# Designing a minibinder for an arginine-rich protein surface

How do you hold on to a surface where flexible, positively charged arginines surround scattered hydrophobic side chains? Salt bridges compete with water, and burying a nonpolar patch can strand a nearby charge. That is the problem posed by our target, a bacterial dinitrogenase iron-molybdenum cofactor biosynthesis domain-containing protein.

Target sequence: MRIAVPLLDEEIAPRFCSAKRVRLVDVEGGREVARSDLAWPRASIADRLMTLSQLGVTVLLCGGLNRRYRPLAERLGLRVEWRLVGPADAQVASFVAGRPLVRLEVRACPGQAHAHAHHHPGPPPGRERP

Starting minibinder, 67 residues: SEEKFREAWESFKSSAEEVVAAGGDEDEILDVIFDAVDDSDFSIDDQFEERRFIRFSVRYLRELAAA

Predicted structure:
């Protein structure tokens, strides 16, 4: 499996289309086996998605990606996990381990999954305070 | 520029209020941010300013959805 992560320094880039570097991570048997960072020249979103597919990428871990391009990513065989934030390597590790990814969220309760809520974090008891 | 940031922000706020009021799901609500950035004349070549705009937009959406 090859994972692509658009970068801003060592974090996931805020937007797919404005990223200037991309990290490719090869994973076999649940382990990272190779990585490379590529300079990512300015191109259309469609051209970037096609290039990732041509490079053998099957998973895209990214920040913002305009919804009009998600059907194209799907047709190219890309699994897209979008609106991710934080350190790129941490999110790759979480993805490979099957742990929850850190995303921009409006309504979600942060990280209070009970252990018995097997593989789906259930809604925790709400704590709405400033 | 500050003028273009403000223009994108006003467009974002108007769309955000409509989508939240219509009962949009998490993806539909967050799509408003990236529509506003893409549709505005605001060229965000500075990715740190993009991150700042996105952060303010998410905070606004959280307040709006909590109302």
């Amino acid at each position: 499996m090859r994972i692509a992560v658009p970068l801003l320094d060592e974090e996931i880039a805020p937007r797919f289309c404005s990223a200037k570097r991309v990290r490719l991570v090869d994973v076999e048997g649940g382990r990272e086996v190779a990585r490379s960072d590529l300079a990512w020249p300015r191109a259309s979103i469609a051209d970037r998605l096609m290039t990732l597919s041509q490079l053998g990428v099957t998973v895209l871990l990214c920040g913002g990606l305009n919804r009009r391009y998600r059907p194209l990513a799907e047709r190219l065989g890309l699994r897209v996990e979008w609106r991710l934030v934080g350190p790129a390597d941490a999110q790759v590790a979480s993805f490979v381990a099957g742990r929850p990814l850190v995303r921009l969220e409006v309504r979600a309760c942060p990280g209070q999954a009970h252990a018995h809520a097997h593989h789906h974090p259930g809604p925790p008891p709400g704590r709405e305070r400033p | 520029s500050e003028e273009k940031f403000r223009e994108a922000w006003e467009s974002f706020k108007s769309s955000a209020e409509e989508v939240v009021a219509a009962g949009g799901d998490e993806d539909e609500i967050l799509d408003v941010i990236f529509d506003a950035v893409d549709d505005s004349d605001f060229s965000i070549d500075d990715q740190f300013e993009e991150r700042r705009f996105i952060r303010f937009s998410v905070r606004y959406l959280r307040e709006l959805a909590a109302a």

The binder meets the target mainly through its second and third helices. Each variant is compared with the parent sequence, meaning the best design so far. All structures and binding effects here are computed and would need confirming at the bench.

## 1. Glu26Met/Arg51Met

In the binder's second helix, Glu26 rests against the target's Glu105 and Val106 and hydrogen-bonds to the backbone of Val106 and Arg107. Arg51, in the third helix, pairs with target Glu11 and lies against Pro14.

Checked in silico, this looks like a major downgrade. No reliable complex emerges, so the parent stays. Methionine cannot replace either set of polar interactions, although we cannot tell which loss matters more.

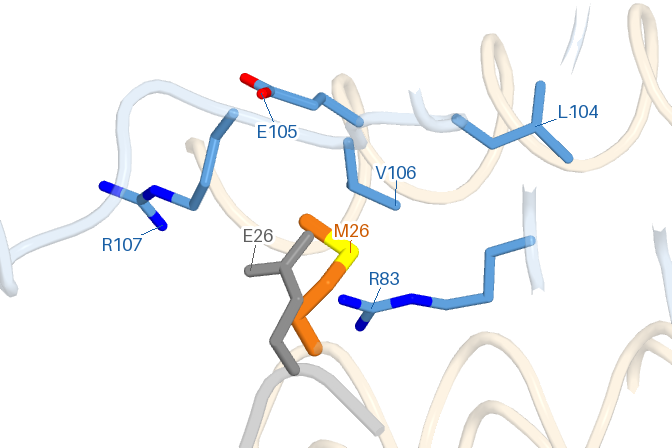
Glu26Met near target Glu105, Val106 and Arg107, with the old side chain gray, the new one orange and target residues blue. Only one of the repeated predictions is pictured each time, with dashes for its possible hydrogen bonds; a bond that most other predictions lack is treated as absent in the text.

## 2. Asp31Glu/Arg51Ala/Leu61Gln

Binder Asp31, in the second helix, forms salt bridges with target Arg67 and Arg70. On the third helix, Arg51 pairs with target Glu11 and Leu61 touches Val106.

These edits make predicted binding much weaker, with no trustworthy pose, and are dropped. Glutamate keeps the charge at 31 but changes its reach, alanine removes an ion pair, and glutamine puts an amide beside a hydrophobic partner. Any of these could contribute.

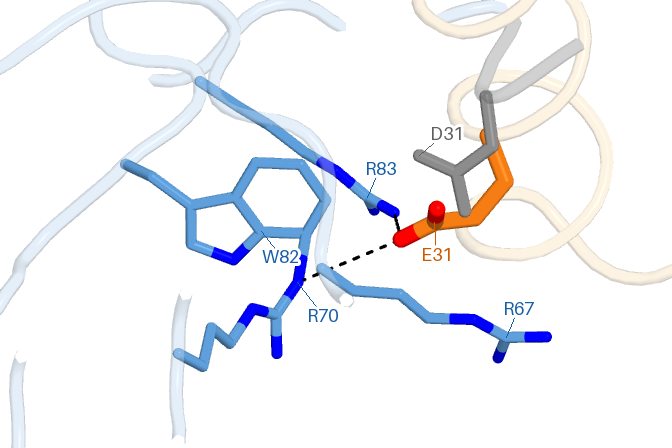
Asp31Glu beside target Arg67, Arg70 and Trp82.

## 3. Ile29Ala/Phe34Glu

Both positions lie in the binder's second helix. Ile29 only grazes target Val106 and Arg107, while Phe34 sits against Arg15, Gly64 and Trp82.

Under these edits, predicted affinity goes down and the pose becomes uncertain, so the parent stands. An acid near Arg15 sounds attractive, but it probably cannot replace the ring's broad nonpolar surface. Trimming Ile29 may cost something too.

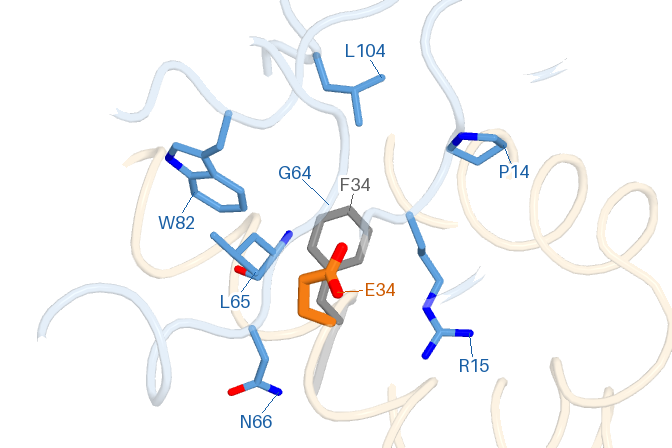
Phe34Glu, overlaid on the parent's pose, near target Arg15, Gly64 and Trp82.

## 4. Asp39Trp/Glu50Val

Binder Asp39, late in the second helix, pairs with target Arg68. Glu50, in the third, lies along target Arg15, forms a salt bridge with it and hydrogen-bonds to Ser18.

This pair likely disfavors complex formation strongly and is discarded. Without a dependable pose, I can only infer that replacing both acids with hydrophobic residues leaves polar target groups short of partners.

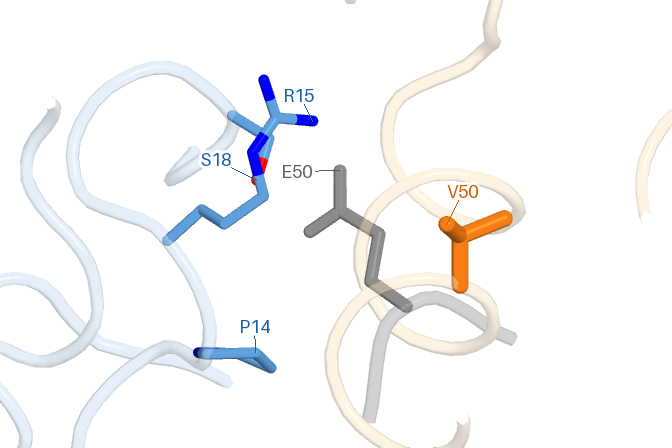
Glu50Val, overlaid on the parent's pose, with target Pro14, Arg15 and Ser18.

## 5. Glu26Tyr/Asp27Asn/Glu50Arg

In the binder's second helix, Glu26 holds the backbone of target Val106 and Arg107, while Asp27 touches Trp82 and pairs with Arg83. Third-helix Glu50 engages target Arg15 and Ser18.

Predicted binding deteriorates sharply, no convincing complex forms, and the parent is kept. Trading three acids for two neutral residues and a base plausibly suits this positive surface poorly, especially with the new arginine where it would face Arg15.

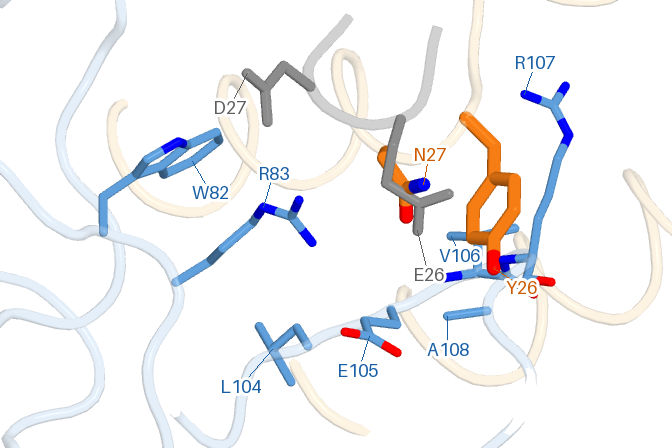
Glu26Tyr and Asp27Asn, overlaid on the parent's pose, near target Trp82, Arg83, Val106 and Arg107.

## 6. Glu26Ser/Phe48Glu/Ala65Ser

Binder Glu26 again starts out bonded to the backbone of target Val106 and Arg107. In the third helix, Phe48 contacts target Leu8, and Ala65 just brushes Val106 and Arg107.

In silico, this looks like a wash, and it is not adopted. Ser26 keeps the backbone hydrogen bonds and adds one to target Glu105, suggesting that position 26 can manage without a charge. Glu48 gives up Leu8 and approaches the like-charged target Asp9, while Ser65 remains marginal. Gains and losses may be cancelling.

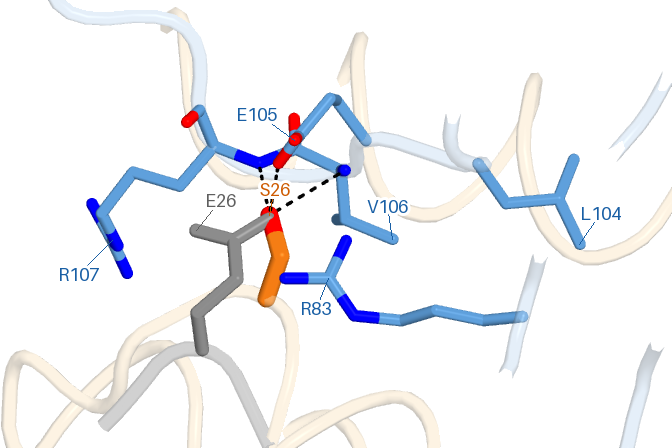
Glu26Ser beside target Glu105, Val106 and Arg107.

## 7. Leu30Trp/Ile44Glu/Arg51Val

Leu30, in the binder's second helix, nestles among target Arg83, Leu104 and Val106. Ile44, in the following loop, has no lasting target contact, and third-helix Arg51 pairs with target Glu11.

The combination makes modelled binding far weaker, without a credible pose, and is set aside. Tryptophan may be too bulky at 30. Every replacement of Arg51 has also accompanied a steep decline, but always alongside other edits.

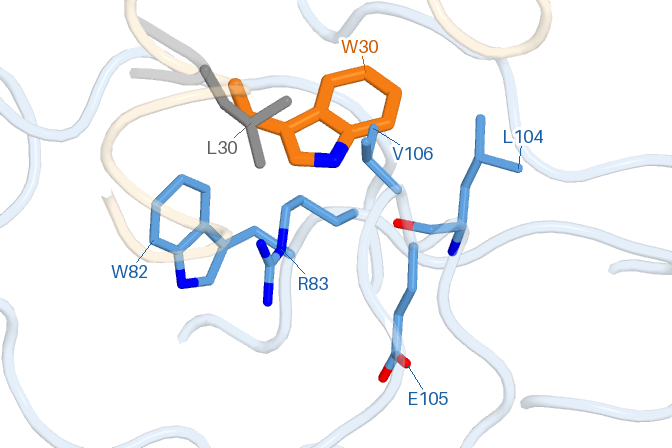
Leu30Trp among target Trp82, Arg83, Leu104 and Val106.

## 8. Phe42Met

Phe42 sits in the loop between the binder's second and third helices and makes no persistent contact with the target.

Under Phe42Met, predicted affinity holds steady, and the parent remains. Methionine does not engage the target either, which probably explains the indifference.

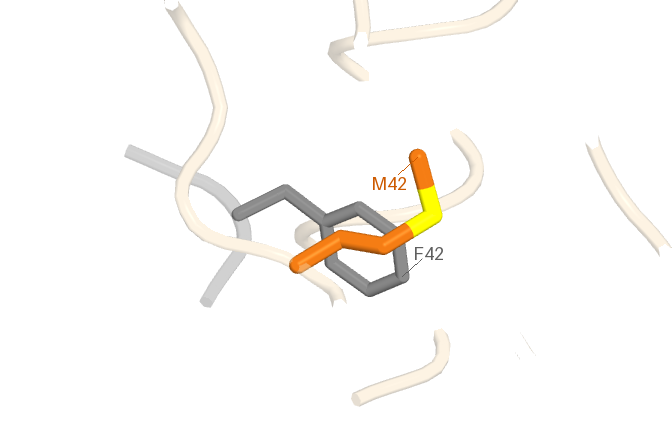
Phe42Met, with the old binder overlaid on the new pose and no target residue close enough to draw.

## 9. Glu26Arg/Asp27Met/Ile29Thr

These positions cluster early in the binder's second helix. Glu26 bonds to the target backbone at Val106 and Arg107, Ile29 skims those same residues, and Asp27 contacts Trp82 and Arg83.

The edits likely disfavor complex formation heavily, leave the pose unresolved and are not kept. Adding a positive charge near target Arg107 while removing Arg83's acidic partner is a plausible cause, though Thr29 may contribute.

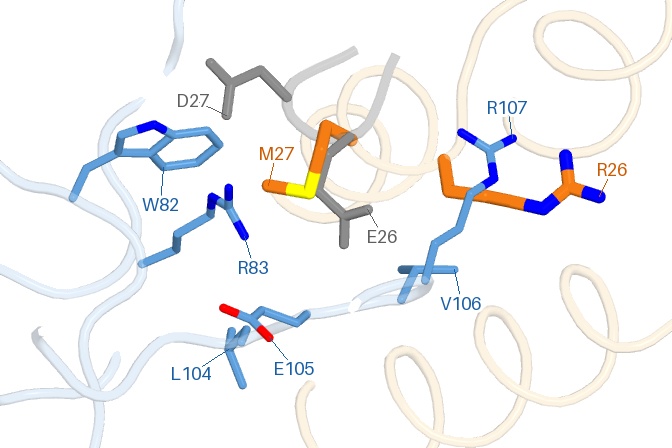
Glu26Arg and Asp27Met, overlaid on the parent's pose, near target Arg83, Val106 and Arg107.

## 10. Phe34Glu/Asp38Tyr

Binder Phe34 covers target Arg15, Gly64 and Trp82. One turn along the second helix, Asp38 pairs with Arg15 and hydrogen-bonds to Asn66.

Computed binding deteriorates, with no well-defined complex, so nothing carries forward. A ring at 38 and an acid at 34 apparently cannot stand in for the original arrangement. Both variants containing Phe34Glu decline, which implicates that edit without isolating it.

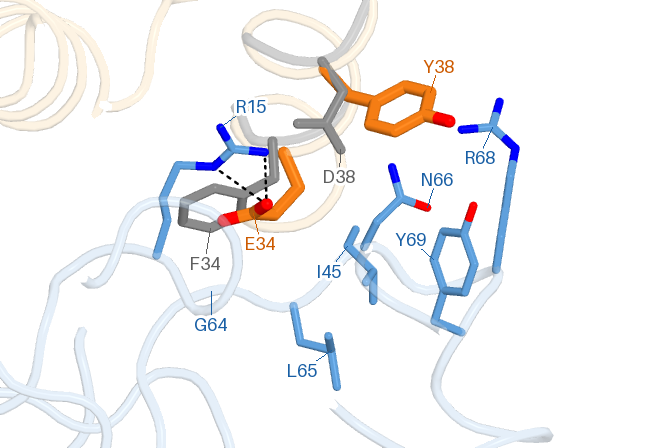
Phe34Glu and Asp38Tyr near target Arg15, Gly64 and Asn66.

## 11. Ile29Leu

Ile29, in the binder's second helix, lies at the interface edge, barely reaching target Val106 and Arg107.

Checked in silico, Ile29Leu looks like an upgrade and joins the parent sequence. Leu29 now packs against Val106. Binder Leu30 exchanges its Val106 contact for one with target Trp82, and Asp27 gains a hydrogen bond to Trp82. Leucine has the same atoms as isoleucine but branches farther from the backbone, so better shape matching is the likely explanation.

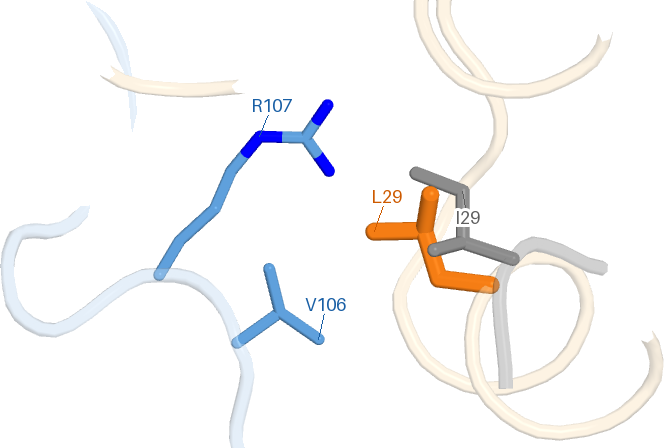
Ile29Leu next to target Val106 and Arg107.

## 12. Leu30Val/Ala65Val

Second-helix Leu30 now touches target Trp82, Arg83 and Leu104. Ala65, near the end of the binder's third helix, hardly reaches target Val106 and Arg107.

The pair makes predicted binding stronger, and both edits carry forward. Val30 keeps the same partners with less bulk, while Val65 makes real contact with Val106 and Arg107. The binder shifts, bringing its Ile44 against target Ser18 and its Arg51 against Leu8, while Phe34 leaves Trp82. Extra nonpolar coverage at 65 may help, but neither valine is tested alone.

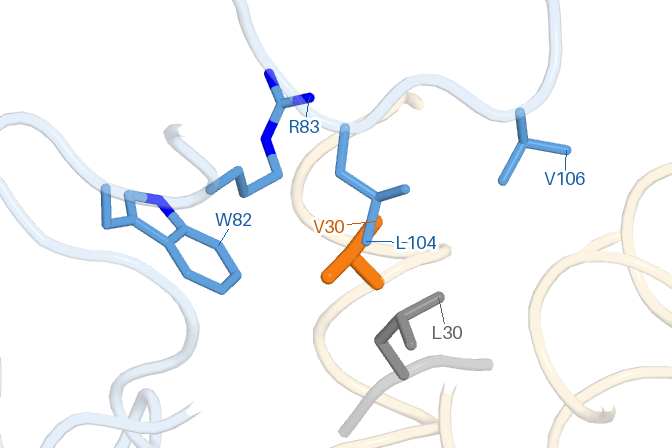
Leu30Val among target Trp82, Arg83, Leu104 and Val106.

## 13. Asp31Gln

In the current parent, second-helix Asp31 lies against target Arg67 and Trp82 and forms a salt bridge with Arg67.

Under Asp31Gln, predicted affinity goes down, so aspartate stays. Glutamine preserves the packing and hydrogen-bonds to target Arg70, but the salt bridge is gone. This single edit suggests that a longer, neutral side chain is a poor substitute for a short acid beside these arginines.

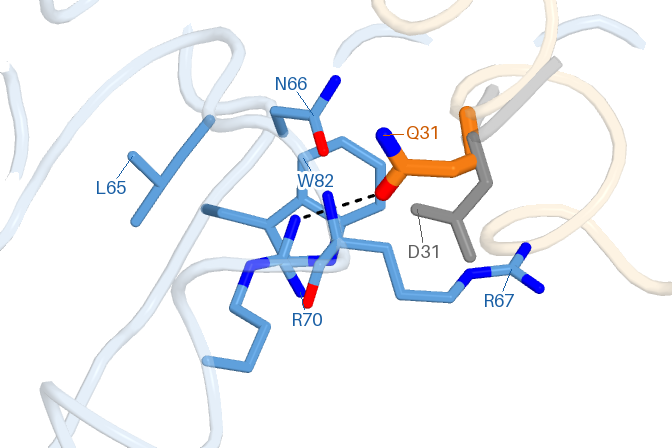
Asp31Gln beside target Arg67, Arg70 and Trp82.

## 14. Arg6Asp/Asp45Leu

Arg6, in the binder's first helix, has no stable target contact. Asp45, in the loop before the third helix, pairs with target Arg42.

These edits likely leave complex formation unaffected and are not retained. Neither new residue engages the target, and binder Ile44 slips off Ser18. The Arg42 salt bridge appears dispensable, perhaps because an ion pair between loops gains little over hydration.

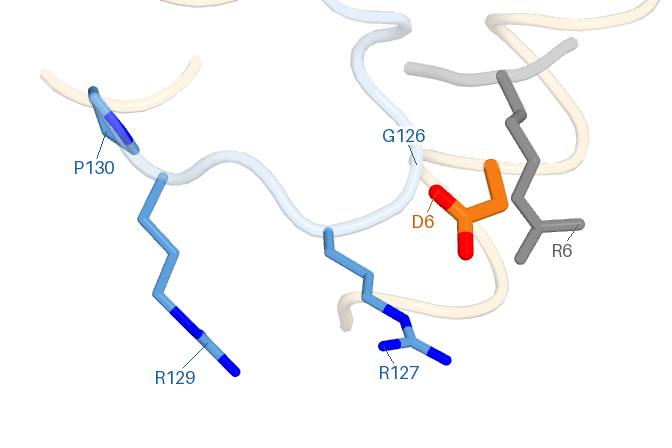
Arg6Asp with target Gly126, Arg127, Arg129 and Pro130.

## 15. Asp31Asn/Arg62Glu

Second-helix Asp31 pairs with target Arg67 and touches Trp82. Arg62, in the binder's third helix, hydrogen-bonds to the backbone of target Glu105 and rests on Val106.

Modelled binding deteriorates badly, and the parent is unchanged. Asn31 still touches Arg67 but loses the salt bridge and Trp82. Glu62 stays on Val106 and bonds to the Arg107 backbone instead. The pose moves, breaking binder Gly24's hydrogen bond to Arg107 and placing Glu26 near the like-charged target Glu105. Neutralizing 31 probably hurts again, and the charge reversal may compound it.

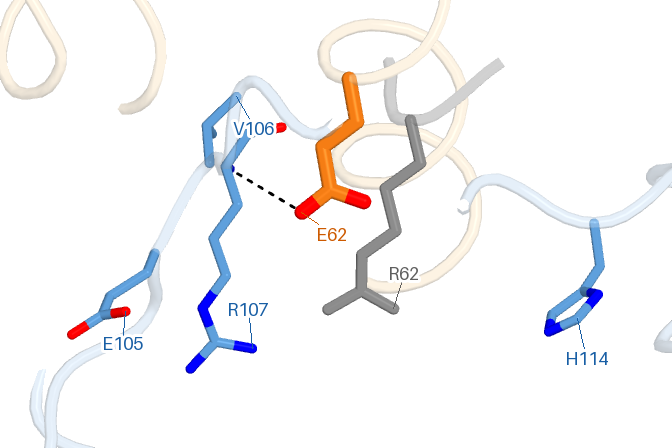
Arg62Glu near target Glu105, Val106 and Arg107.

## 16. Phe56Leu

Phe56 belongs to the binder's third helix and has no consistent target partner.

Checked in silico, the edit looks like a wash and is left behind. The pose shifts, but leucine also finds no steady contact, so this position seems to contribute little directly.

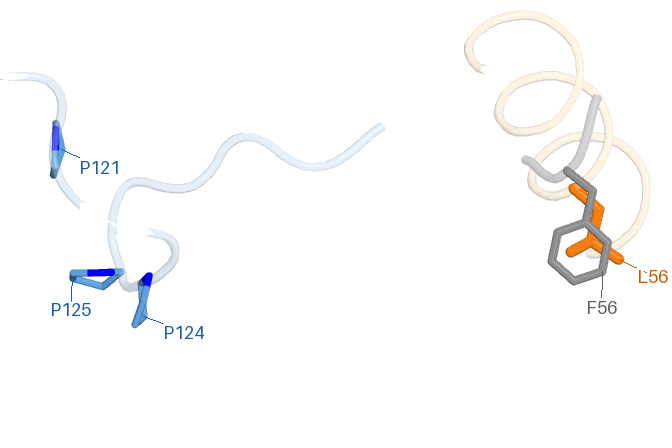
Phe56Leu with target Pro121, Pro124 and Pro125.

## 17. Ile44Ser/Phe48Tyr/Glu50Gln

Binder loop residue Ile44 touches target Ser18. In the third helix, Phe48 by now has no steady contact, while Glu50 pairs with target Arg15 and hydrogen-bonds to Ser18.

Together, the edits make predicted binding stronger, and all are kept. Tyr48 packs on target Leu8 and hydrogen-bonds to Asp9, using a hydroxyl that phenylalanine lacks. Gln50 hydrogen-bonds to Arg15 and Ser18, so a charge seems unnecessary there. Ser44 only grazes those two. The binder resettles with Phe34 against target Trp82 and Leu104. Tyrosine is an appealing explanation, but the credit cannot be divided.

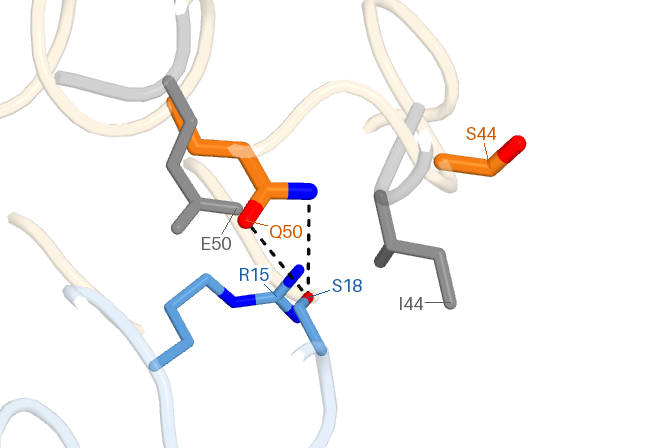
Glu50Gln and Ile44Ser near target Arg15 and Ser18, with the old binder overlaid on the new pose.

## What this target wants from a binder

The best design is variant 17, carrying Ile29Leu/Leu30Val/Ile44Ser/Phe48Tyr/Glu50Gln/Ala65Val. It has a confidently modelled interface and far better predicted binding than the start.

Final sequence: SEEKFREAWESFKSSAEEVVAAGGDEDELVDVIFDAVDDSDFSSDDQYEQRRFIRFSVRYLRELVAA

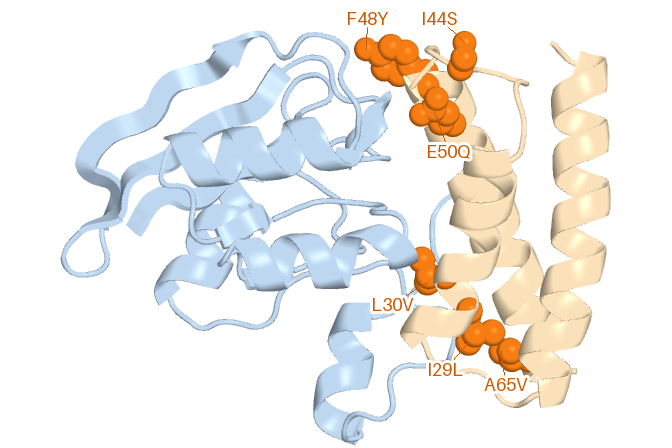
The final complex, with the target pale blue, the binder pale orange and side chains that differ from the start as orange spheres.

The predictions favor well-fitted nonpolar coverage of target Trp82, Leu104 and Val106. Binder Leu29, Leu61 and Val65 gather around Val106, compact Val30 meets Trp82 and Leu104, and the Phe34 ring spans Arg15, Trp82 and Leu104.

They also favor acids along the binder's second helix: Asp27 for target Arg83, Asp31 for Arg67 or Arg70, Asp35 for Arg67 and Asp38 for Arg15. Of these, only Asp31 is tested alone. Position 26 appears to need a hydrogen-bonding partner for the target backbone, such as glutamate or serine, and position 50 suits glutamine or glutamate. Tyr48 complements target Leu8 and Asp9, while binder Arg51 and Arg62 look worth keeping for Glu11 and the Glu105 backbone.

The predictions argue against neutralizing Asp31 and, more tentatively because those edits came in combinations, against arginine or hydrophobic residues at 26 and 50, great bulk at 30, an acid at 34 or 62, and losing Arg51. The edits tried at binder positions 6, 42, 45 and 56 make little computed difference.